Designing a nanobody against a HicB family antitoxin

The target is a type II toxin-antitoxin system HicB family antitoxin from Cyanophyceae.

Target sequence: MEFYSVVLRKSSGYWVALCLENGIVAQGDNPEQSISKLQEAIESFLLVCETEEKVDQSPISILELHEFLTIDEDNKSNSYELRKVYA

Starting nanobody binder, numbered sequentially: EVQLVESGGGVVQPGGSLRLSCAASGFTSSPDYMYWYRQAAGIERELIASISIDGSTRYVDSVKGRFTISRDNSENTMYLQMNSLRAEDTGLYYCAAIARRSRYGFRFAYWGQGTLVTVSS

Folding the sequences together gives this model.
């Protein structure tokens, strides 16, 4: 696995990171912490996928991305970032 | 609000036992996956055990045979029974969960604050 496509945004005083390839979301106090927590969550999830049948690993849909970009939004900013995050 | 709260940490002698608990609250349904991580001083935290909602478990080699993860979905609580404790088991033990929020197809990862386990004579 070379890298993941990660969308970052700020939400109510936290940073939230979404992995497009598997739909896992993590949050942190700053962008780097949210990515670090996301990487930990993905690693743990993939280990489960190695040992369990029929774990859903589907990439998110455009509709789901729209929903992610609006969850817990209470500020006036519409900014977000897309990053490559190497595993 | 979703919260994970660990308890049961303490000071124990080598060869002793402890049972950790993780109370999960604020979830609309039981988490799909729950995990125990541990962090020794100066080291990145490491996954040590996982349990799926159906009860399937996984352990890293260093704890296999000594630690047992379990969960009670009716109480929304996860446990870690730690036996034959060693000095190298000393560290902060974190509960973590991956769960879906209702109506969304993606999964959120959550962590607790940690509970300290000290193994010393």
């Amino acid at each position: 696995m070379e890298f993941y496509s990660v969308v970052l945004r700020k939400s109510s005083g936290y940073w939230v990171a979404l992995c497009l390839e598997n739909g896992i979301v993590a949050q942190g106090d700053n962008p780097e912490q949210s990515i670090s927590k996301l990487q930990e969550a993905i690693e743990s999830f993939l280990l489960v996928c190695e040992t369990e049948e029929k774990v859903d690993q589907s990439p998110i849909s455009i509709l789901e991305l729209h929903e992610f970009l609006t969850i817990d939004e209470d500020n006036k900013s519409n900014s977000y970032e897309l990053r490559k995050v190497y595993a | 609000e979703v919260q994970l709260v660990e308890s049961g940490g303490g000071v124990v002698q080598p060869g002793g036992s402890l049972r950790l608990s993780c109370a999960a609250s604020g979830f609309t349904s039981s988490p799909d996956y729950m995990y125990w991580y541990r962090q020794a001083a100066g080291i990145e935290r490491e996954l040590i055990a996982s349990i799926s909602i159906d009860g399937s478990t996984r352990y890293v080699d260093s704890v296999k045979g000594r630690f047992t993860i379990s969960r009670d979905n009716s109480e929304n609580t996860m446990y870690l029974q730690m036996n034959s404790l060693r000095a190298e088991d000393t560290g902060l033990y974190y509960c973590a969960a991956i769960a879906r929020r209702s109506r969304y197809g993606f999964r959120f990862a959550y962590w607790g604050q940690g509970t300290l386990v000290t193994v010393s004579s």

All structures and binding effects here come from computation rather than measurement.

1. Could changing binder arginine 107 to threonine give a tighter hold on the target? No, the predicted hold is far looser, and the starting design remains the incumbent. In CDR3, Arg107 hydrogen-bonds to the backbone of target Asn22 and Asp56, rests against Phe45, and pairs backbone to backbone with Gly23 and Val25. The threonine candidate cannot be placed reliably, so its contacts are unknown.

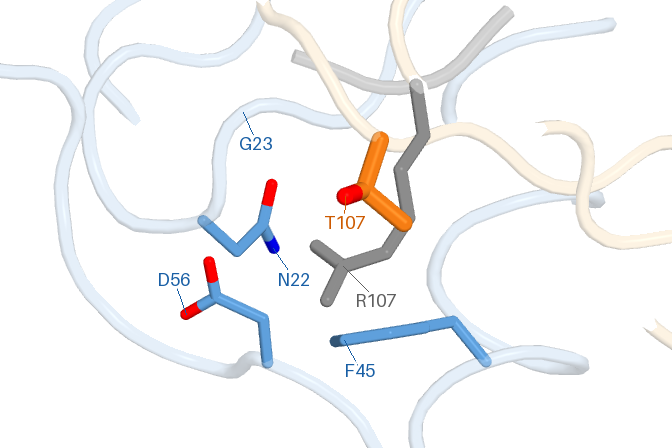
Arginine 107 to threonine, with the old side chain gray, the new one orange, and target Asn22, Gly23, Phe45 and Asp56 blue. Here and below, any dashes link polar atoms that lie close in one sampled model; the discussion ignores those that don't recur across predictions.

2. Is binder arginine 107 to serine affinity-enhancing, affinity-reducing or affinity-neutral? It is predicted to be strongly affinity-reducing, so the incumbent stays. No dependable bound arrangement emerges, but serine is probably too short to reach arginine's hydrogen-bond partners.

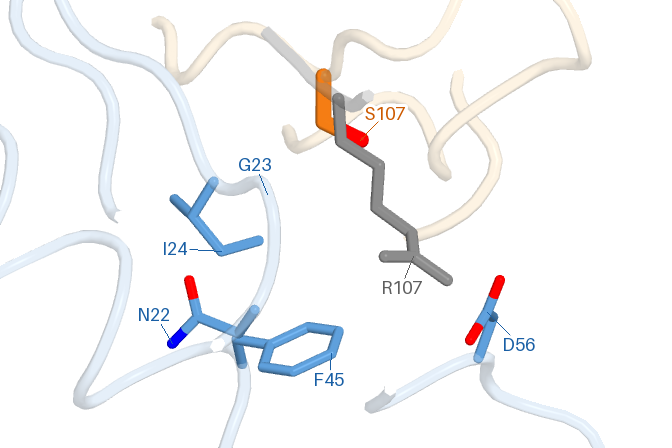
Arginine 107 to serine, beside target Asn22, Ile24, Phe45 and Asp56.

3. How does substituting binder arginine 107 to glycine change binding? It severely erodes predicted binding and is discarded. The placement is again uncertain, though glycine has no side chain to replace arginine's contacts.

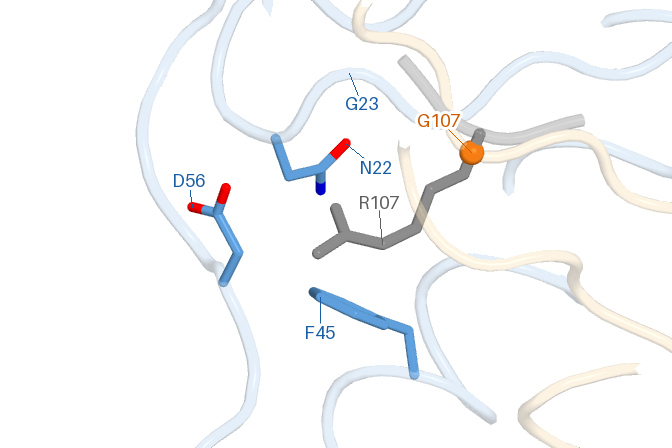
Arginine 107 to glycine, beside target Asn22, Gly23, Phe45 and Asp56.

4. Do serine 56 to isoleucine and arginine 107 to lysine together make a better binder than the incumbent? Yes, this candidate is predicted to bind better and becomes the incumbent. In CDR2, Ile56 packs against target Glu52, which serine only grazed. Lys107 keeps arginine's contacts and adds packing against target Ile24 and Asp56. Elsewhere, binder Tyr33 gains target Val55, binder Ile98 gains target Phe45, and binder Phe106 trades target Gly23 and Ile71 for Leu18. Closer packing may explain the gain, but neither substitution can be credited alone.

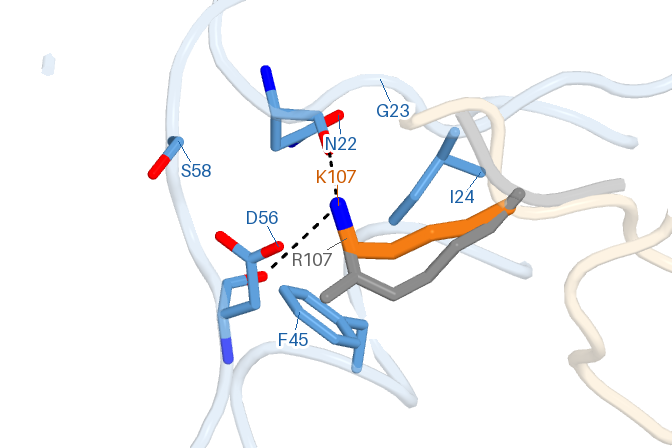
Arginine 107 to lysine, beside target Asn22, Ile24, Phe45 and Asp56.

5. Does the binder gain or lose affinity on changing arginine 58 to phenylalanine? Neither: predicted affinity is about the same, and the incumbent stays. Either CDR2 side chain lies against target Leu47, suggesting that this contact needs no charge. Binder Tyr33 loses touch with target Val55 at little apparent cost.

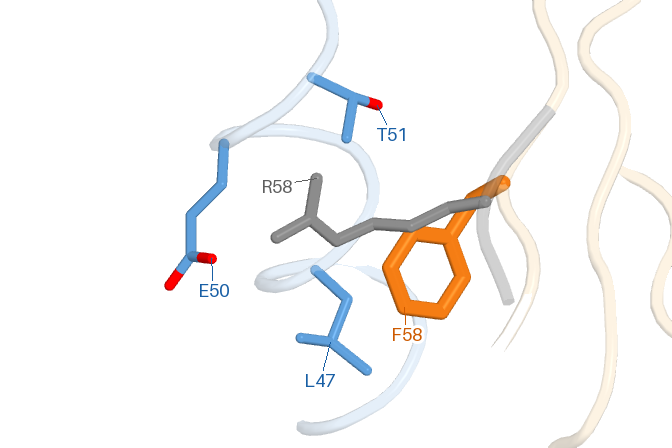
Arginine 58 to phenylalanine, beside target Leu47, Glu50 and Thr51.

6. Could changing binder lysine 107 to histidine tighten the hold? No, the modelled hold is much looser, so lysine stays. Histidine retains hydrogen bonds to the backbone of target Gly23, Val25 and Asp56, but loses the bond to Asn22 and the packing against Phe45 and Asp56. A shorter, mostly neutral ring seems a poor replacement for a flexible, positive chain.

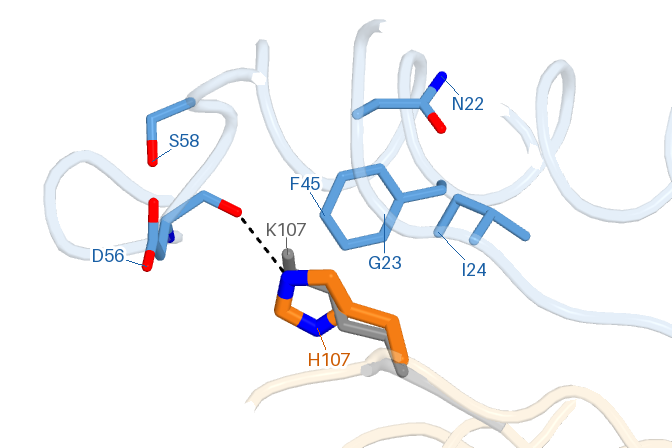
Lysine 107 to histidine, beside target Asn22, Gly23, Phe45 and Asp56.

7. Does binder tyrosine 35 to alanine count as affinity-enhancing, affinity-reducing or affinity-neutral? It is computed to be sharply affinity-reducing and is dropped. In CDR1, Tyr35 covers Ser44 and Val48 on a target helix, whereas alanine only brushes Ser44. Other contacts shift, apparently without making up for the missing ring.

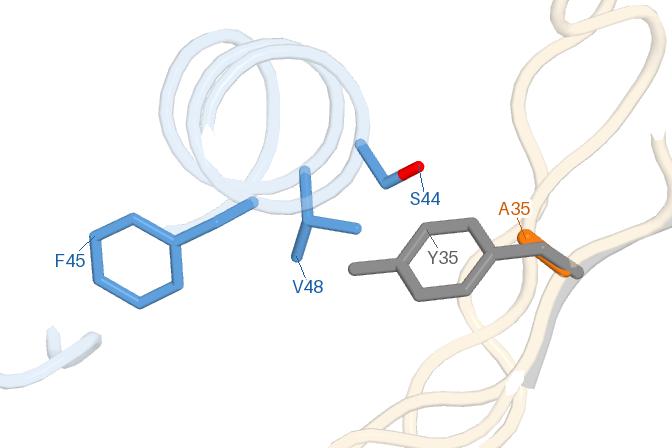
Tyrosine 35 to alanine, beside target Ser44, Phe45 and Val48.

8. What does changing binder glycine 105 to arginine do to binding? It boosts predicted binding and joins the incumbent. This CDR3 glycine offered just a backbone hydrogen bond to target Glu64. Arginine forms salt bridges with target Asp56 and Glu64, and hydrogen-bonds to the Ser58 side chain and the backbone of Ser58 and Pro59. Its reach and charge probably suit this acidic patch enough to outweigh losses elsewhere, including binder Ser52's hydrogen bond to target Glu52.

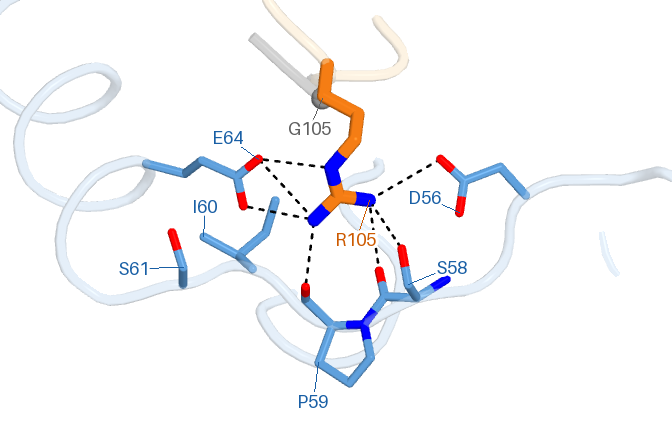
Glycine 105 to arginine, beside target Asp56, Ser58, Pro59 and Glu64.

9. Is the lysine 107 to glycine candidate a better binder than the incumbent? No, it is predicted to be poorer and is set aside. Backbone pairing with target Gly23 and Val25 survives, but the contacts with Asn22, Ile24, Phe45 and Asp56 vanish, suggesting that the side chain adds grip of its own.

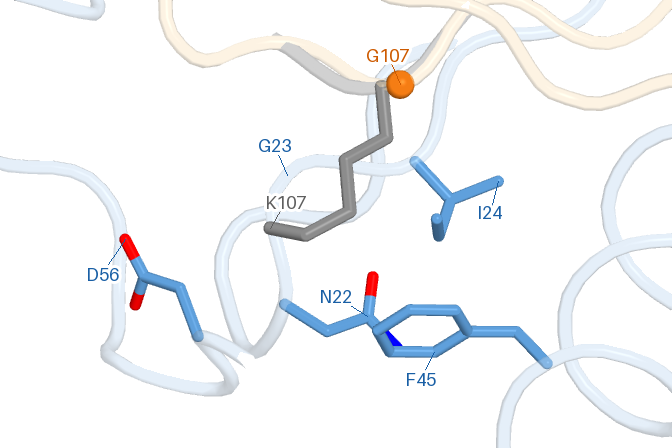
Lysine 107 to glycine, beside target Asn22, Ile24, Phe45 and Asp56.

10. Is affinity gained or lost with binder lysine 107 to serine? A great deal is lost in the prediction, so Lys107 remains. Like glycine, serine keeps only the backbone pairing with target Gly23 and Val25. The contacts do not clearly explain why it suffers the larger loss.

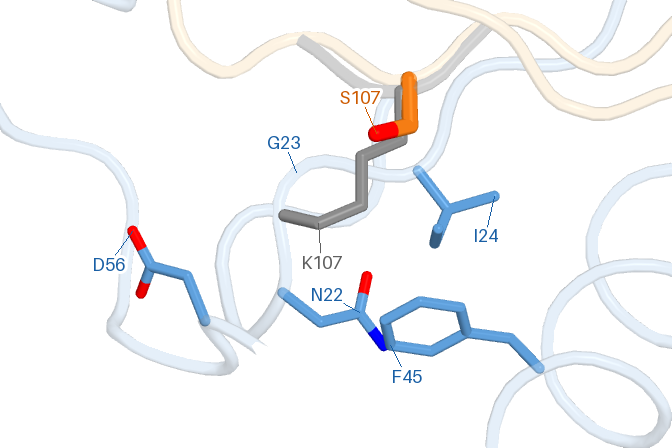
Lysine 107 to serine, beside target Asn22, Ile24, Phe45 and Asp56.

11. Could changing binder tyrosine 104 to glycine give a firmer hold? No, a looser hold is expected, and the incumbent stands. This CDR3 ring leans on target Glu67 and Ile71, while glycine makes no lasting contact and may also leave the loop floppier.

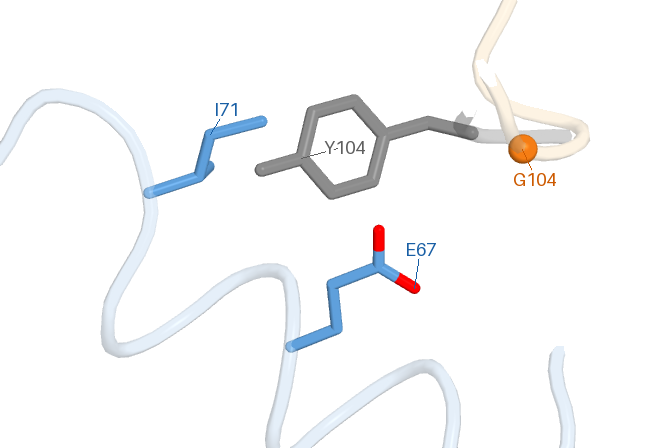
Tyrosine 104 to glycine, beside target Glu67 and Ile71.

12. Does binder isoleucine 98 to leucine enhance affinity, reduce it or leave it alone? It enhances predicted affinity and is carried forward. Both CDR3 residues pack against target Phe45, and binder framework residue Trp111 now also meets target Glu40. Leucine's different branching may fit better, although the contacts reveal little about why.

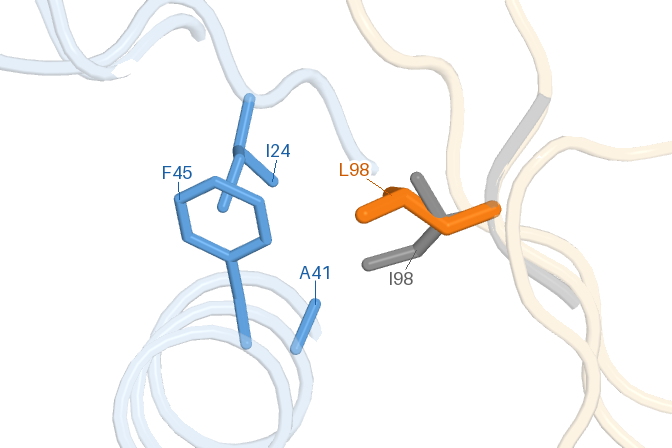
Isoleucine 98 to leucine, beside target Ile24, Ala41 and Phe45.

13. How do binder arginine 105 to proline and phenylalanine 106 to valine together change binding? They greatly erode modelled binding, and neither is kept. Proline touches target Glu64 but lacks arginine's salt bridges and hydrogen bonds. Valine still meets target Leu18 and Val25 and adds Gly23, but loses Ile60, Glu64, Glu67, Phe68 and Ile71. Binder Arg101 also loses its salt bridge to target Asp72. Either substitution could account for much of the decline.

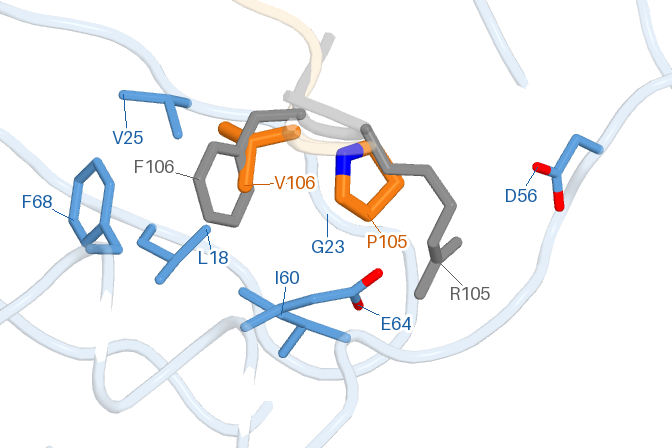
Arginine 105 to proline and phenylalanine 106 to valine, beside target Leu18, Val25, Asp56, Glu64 and Phe68.

14. Does alanine 109 to glutamate make a better binder than the incumbent? No, it makes a poorer one in the prediction, so alanine stays. This CDR3 position keeps its backbone pairing with target Val25, and glutamate adds packing against Ala26 and Ala41. However, it brings negative charge near target Glu40, while binder Trp111 loses target Lys37 and Ala41. Repulsion and crowding are plausible causes.

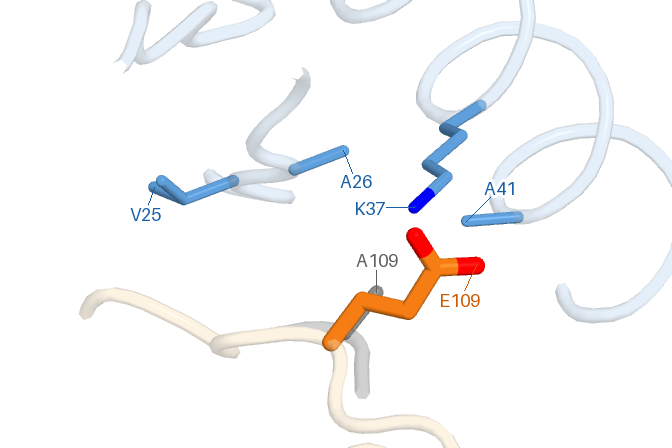
Alanine 109 to glutamate, beside target Val25, Ala26, Lys37 and Ala41.

15. Does the binder gain or lose affinity with arginine 105 to phenylalanine plus lysine 107 to alanine? It loses predicted affinity heavily, and the incumbent stands. Phe105 merely rests against target Glu64, and Ala107 retains only its backbone pairing. The salt bridge from binder Arg101 to target Asp72 also disappears. Removing positive side chains from this acidic region probably hurts, though their shares cannot be separated.

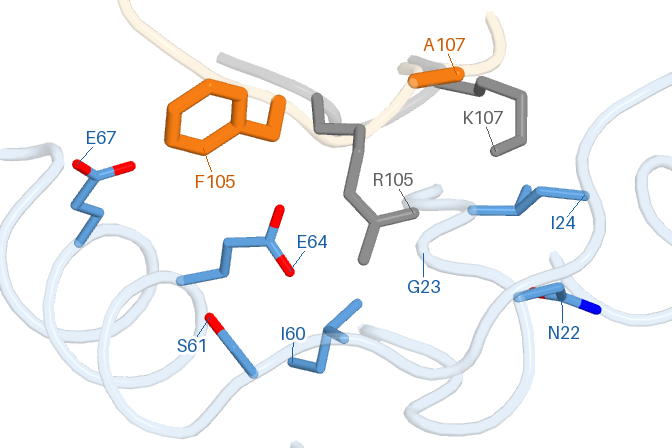
Arginine 105 to phenylalanine and lysine 107 to alanine, beside target Asn22, Ile24, Ile60 and Glu64.

16. Could changing binder leucine 98 to methionine strengthen the hold? No, the computed hold stays similar, and leucine is retained. Methionine reaches target Ile24 and Ala41 as well as Phe45, so touching more of the target need not improve a design.

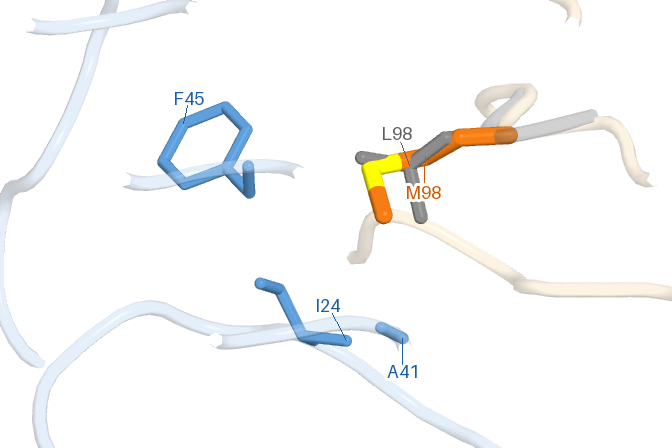
Leucine 98 to methionine, beside target Ile24, Ala41 and Phe45.

17. Is binder tyrosine 33 to asparagine affinity-enhancing, affinity-reducing or affinity-neutral? It is predicted to be affinity-reducing and is not adopted. The CDR1 tyrosine sits against target Phe45 and Val48, whereas asparagine scarcely reaches Val48. A small polar group probably covers this hydrophobic patch poorly.

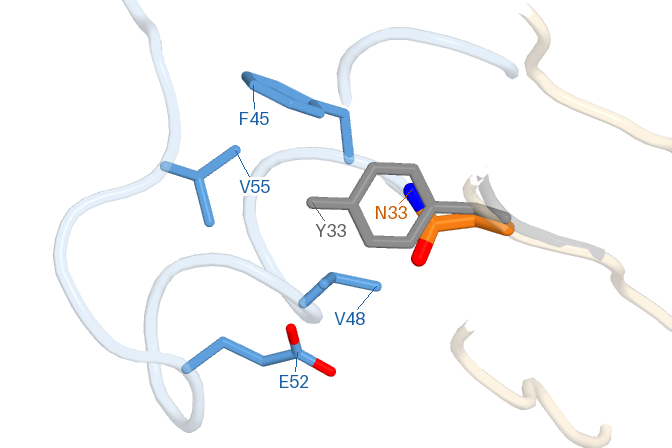
Tyrosine 33 to asparagine, beside target Phe45, Val48, Glu52 and Val55.

The best design is candidate 12, which carries Ile56, Leu98, Arg105 and Lys107 and is predicted to bind far better than the start, with a confidently modelled interface.

Final sequence: EVQLVESGGGVVQPGGSLRLSCAASGFTSSPDYMYWYRQAAGIERELIASISIDGITRYVDSVKGRFTISRDNSENTMYLQMNSLRAEDTGLYYCAALARRSRYRFKFAYWGQGTLVTVSS

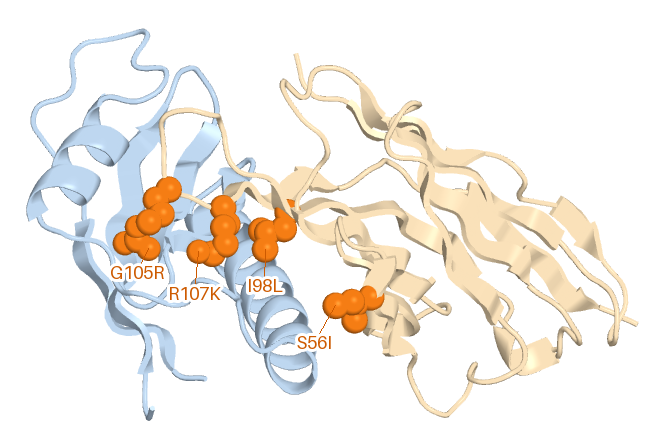
The whole final complex, with the target pale blue, the binder pale orange, and side chains that differ from the start as orange spheres.

The predictions favor a binder whose CDR3 pairs its backbone with target Gly23 and Val25 and extends long, positive side chains: Arg105 toward target Asp56 and Glu64, and Lys107 toward the backbone of target Asn22 and Asp56. Between them, Phe106 fills a broad, largely hydrophobic site, although its contribution is never isolated. They also favor keeping the binder's aromatic Tyr33, Tyr35 and Tyr104, with leucine or methionine at position 98 against target Phe45. Binder Ile56 may add useful packing, and position 58 accepts arginine or phenylalanine. They disfavor short residues or histidine at binder position 107, small replacements for those tyrosines, and glutamate at position 109 near target Glu40.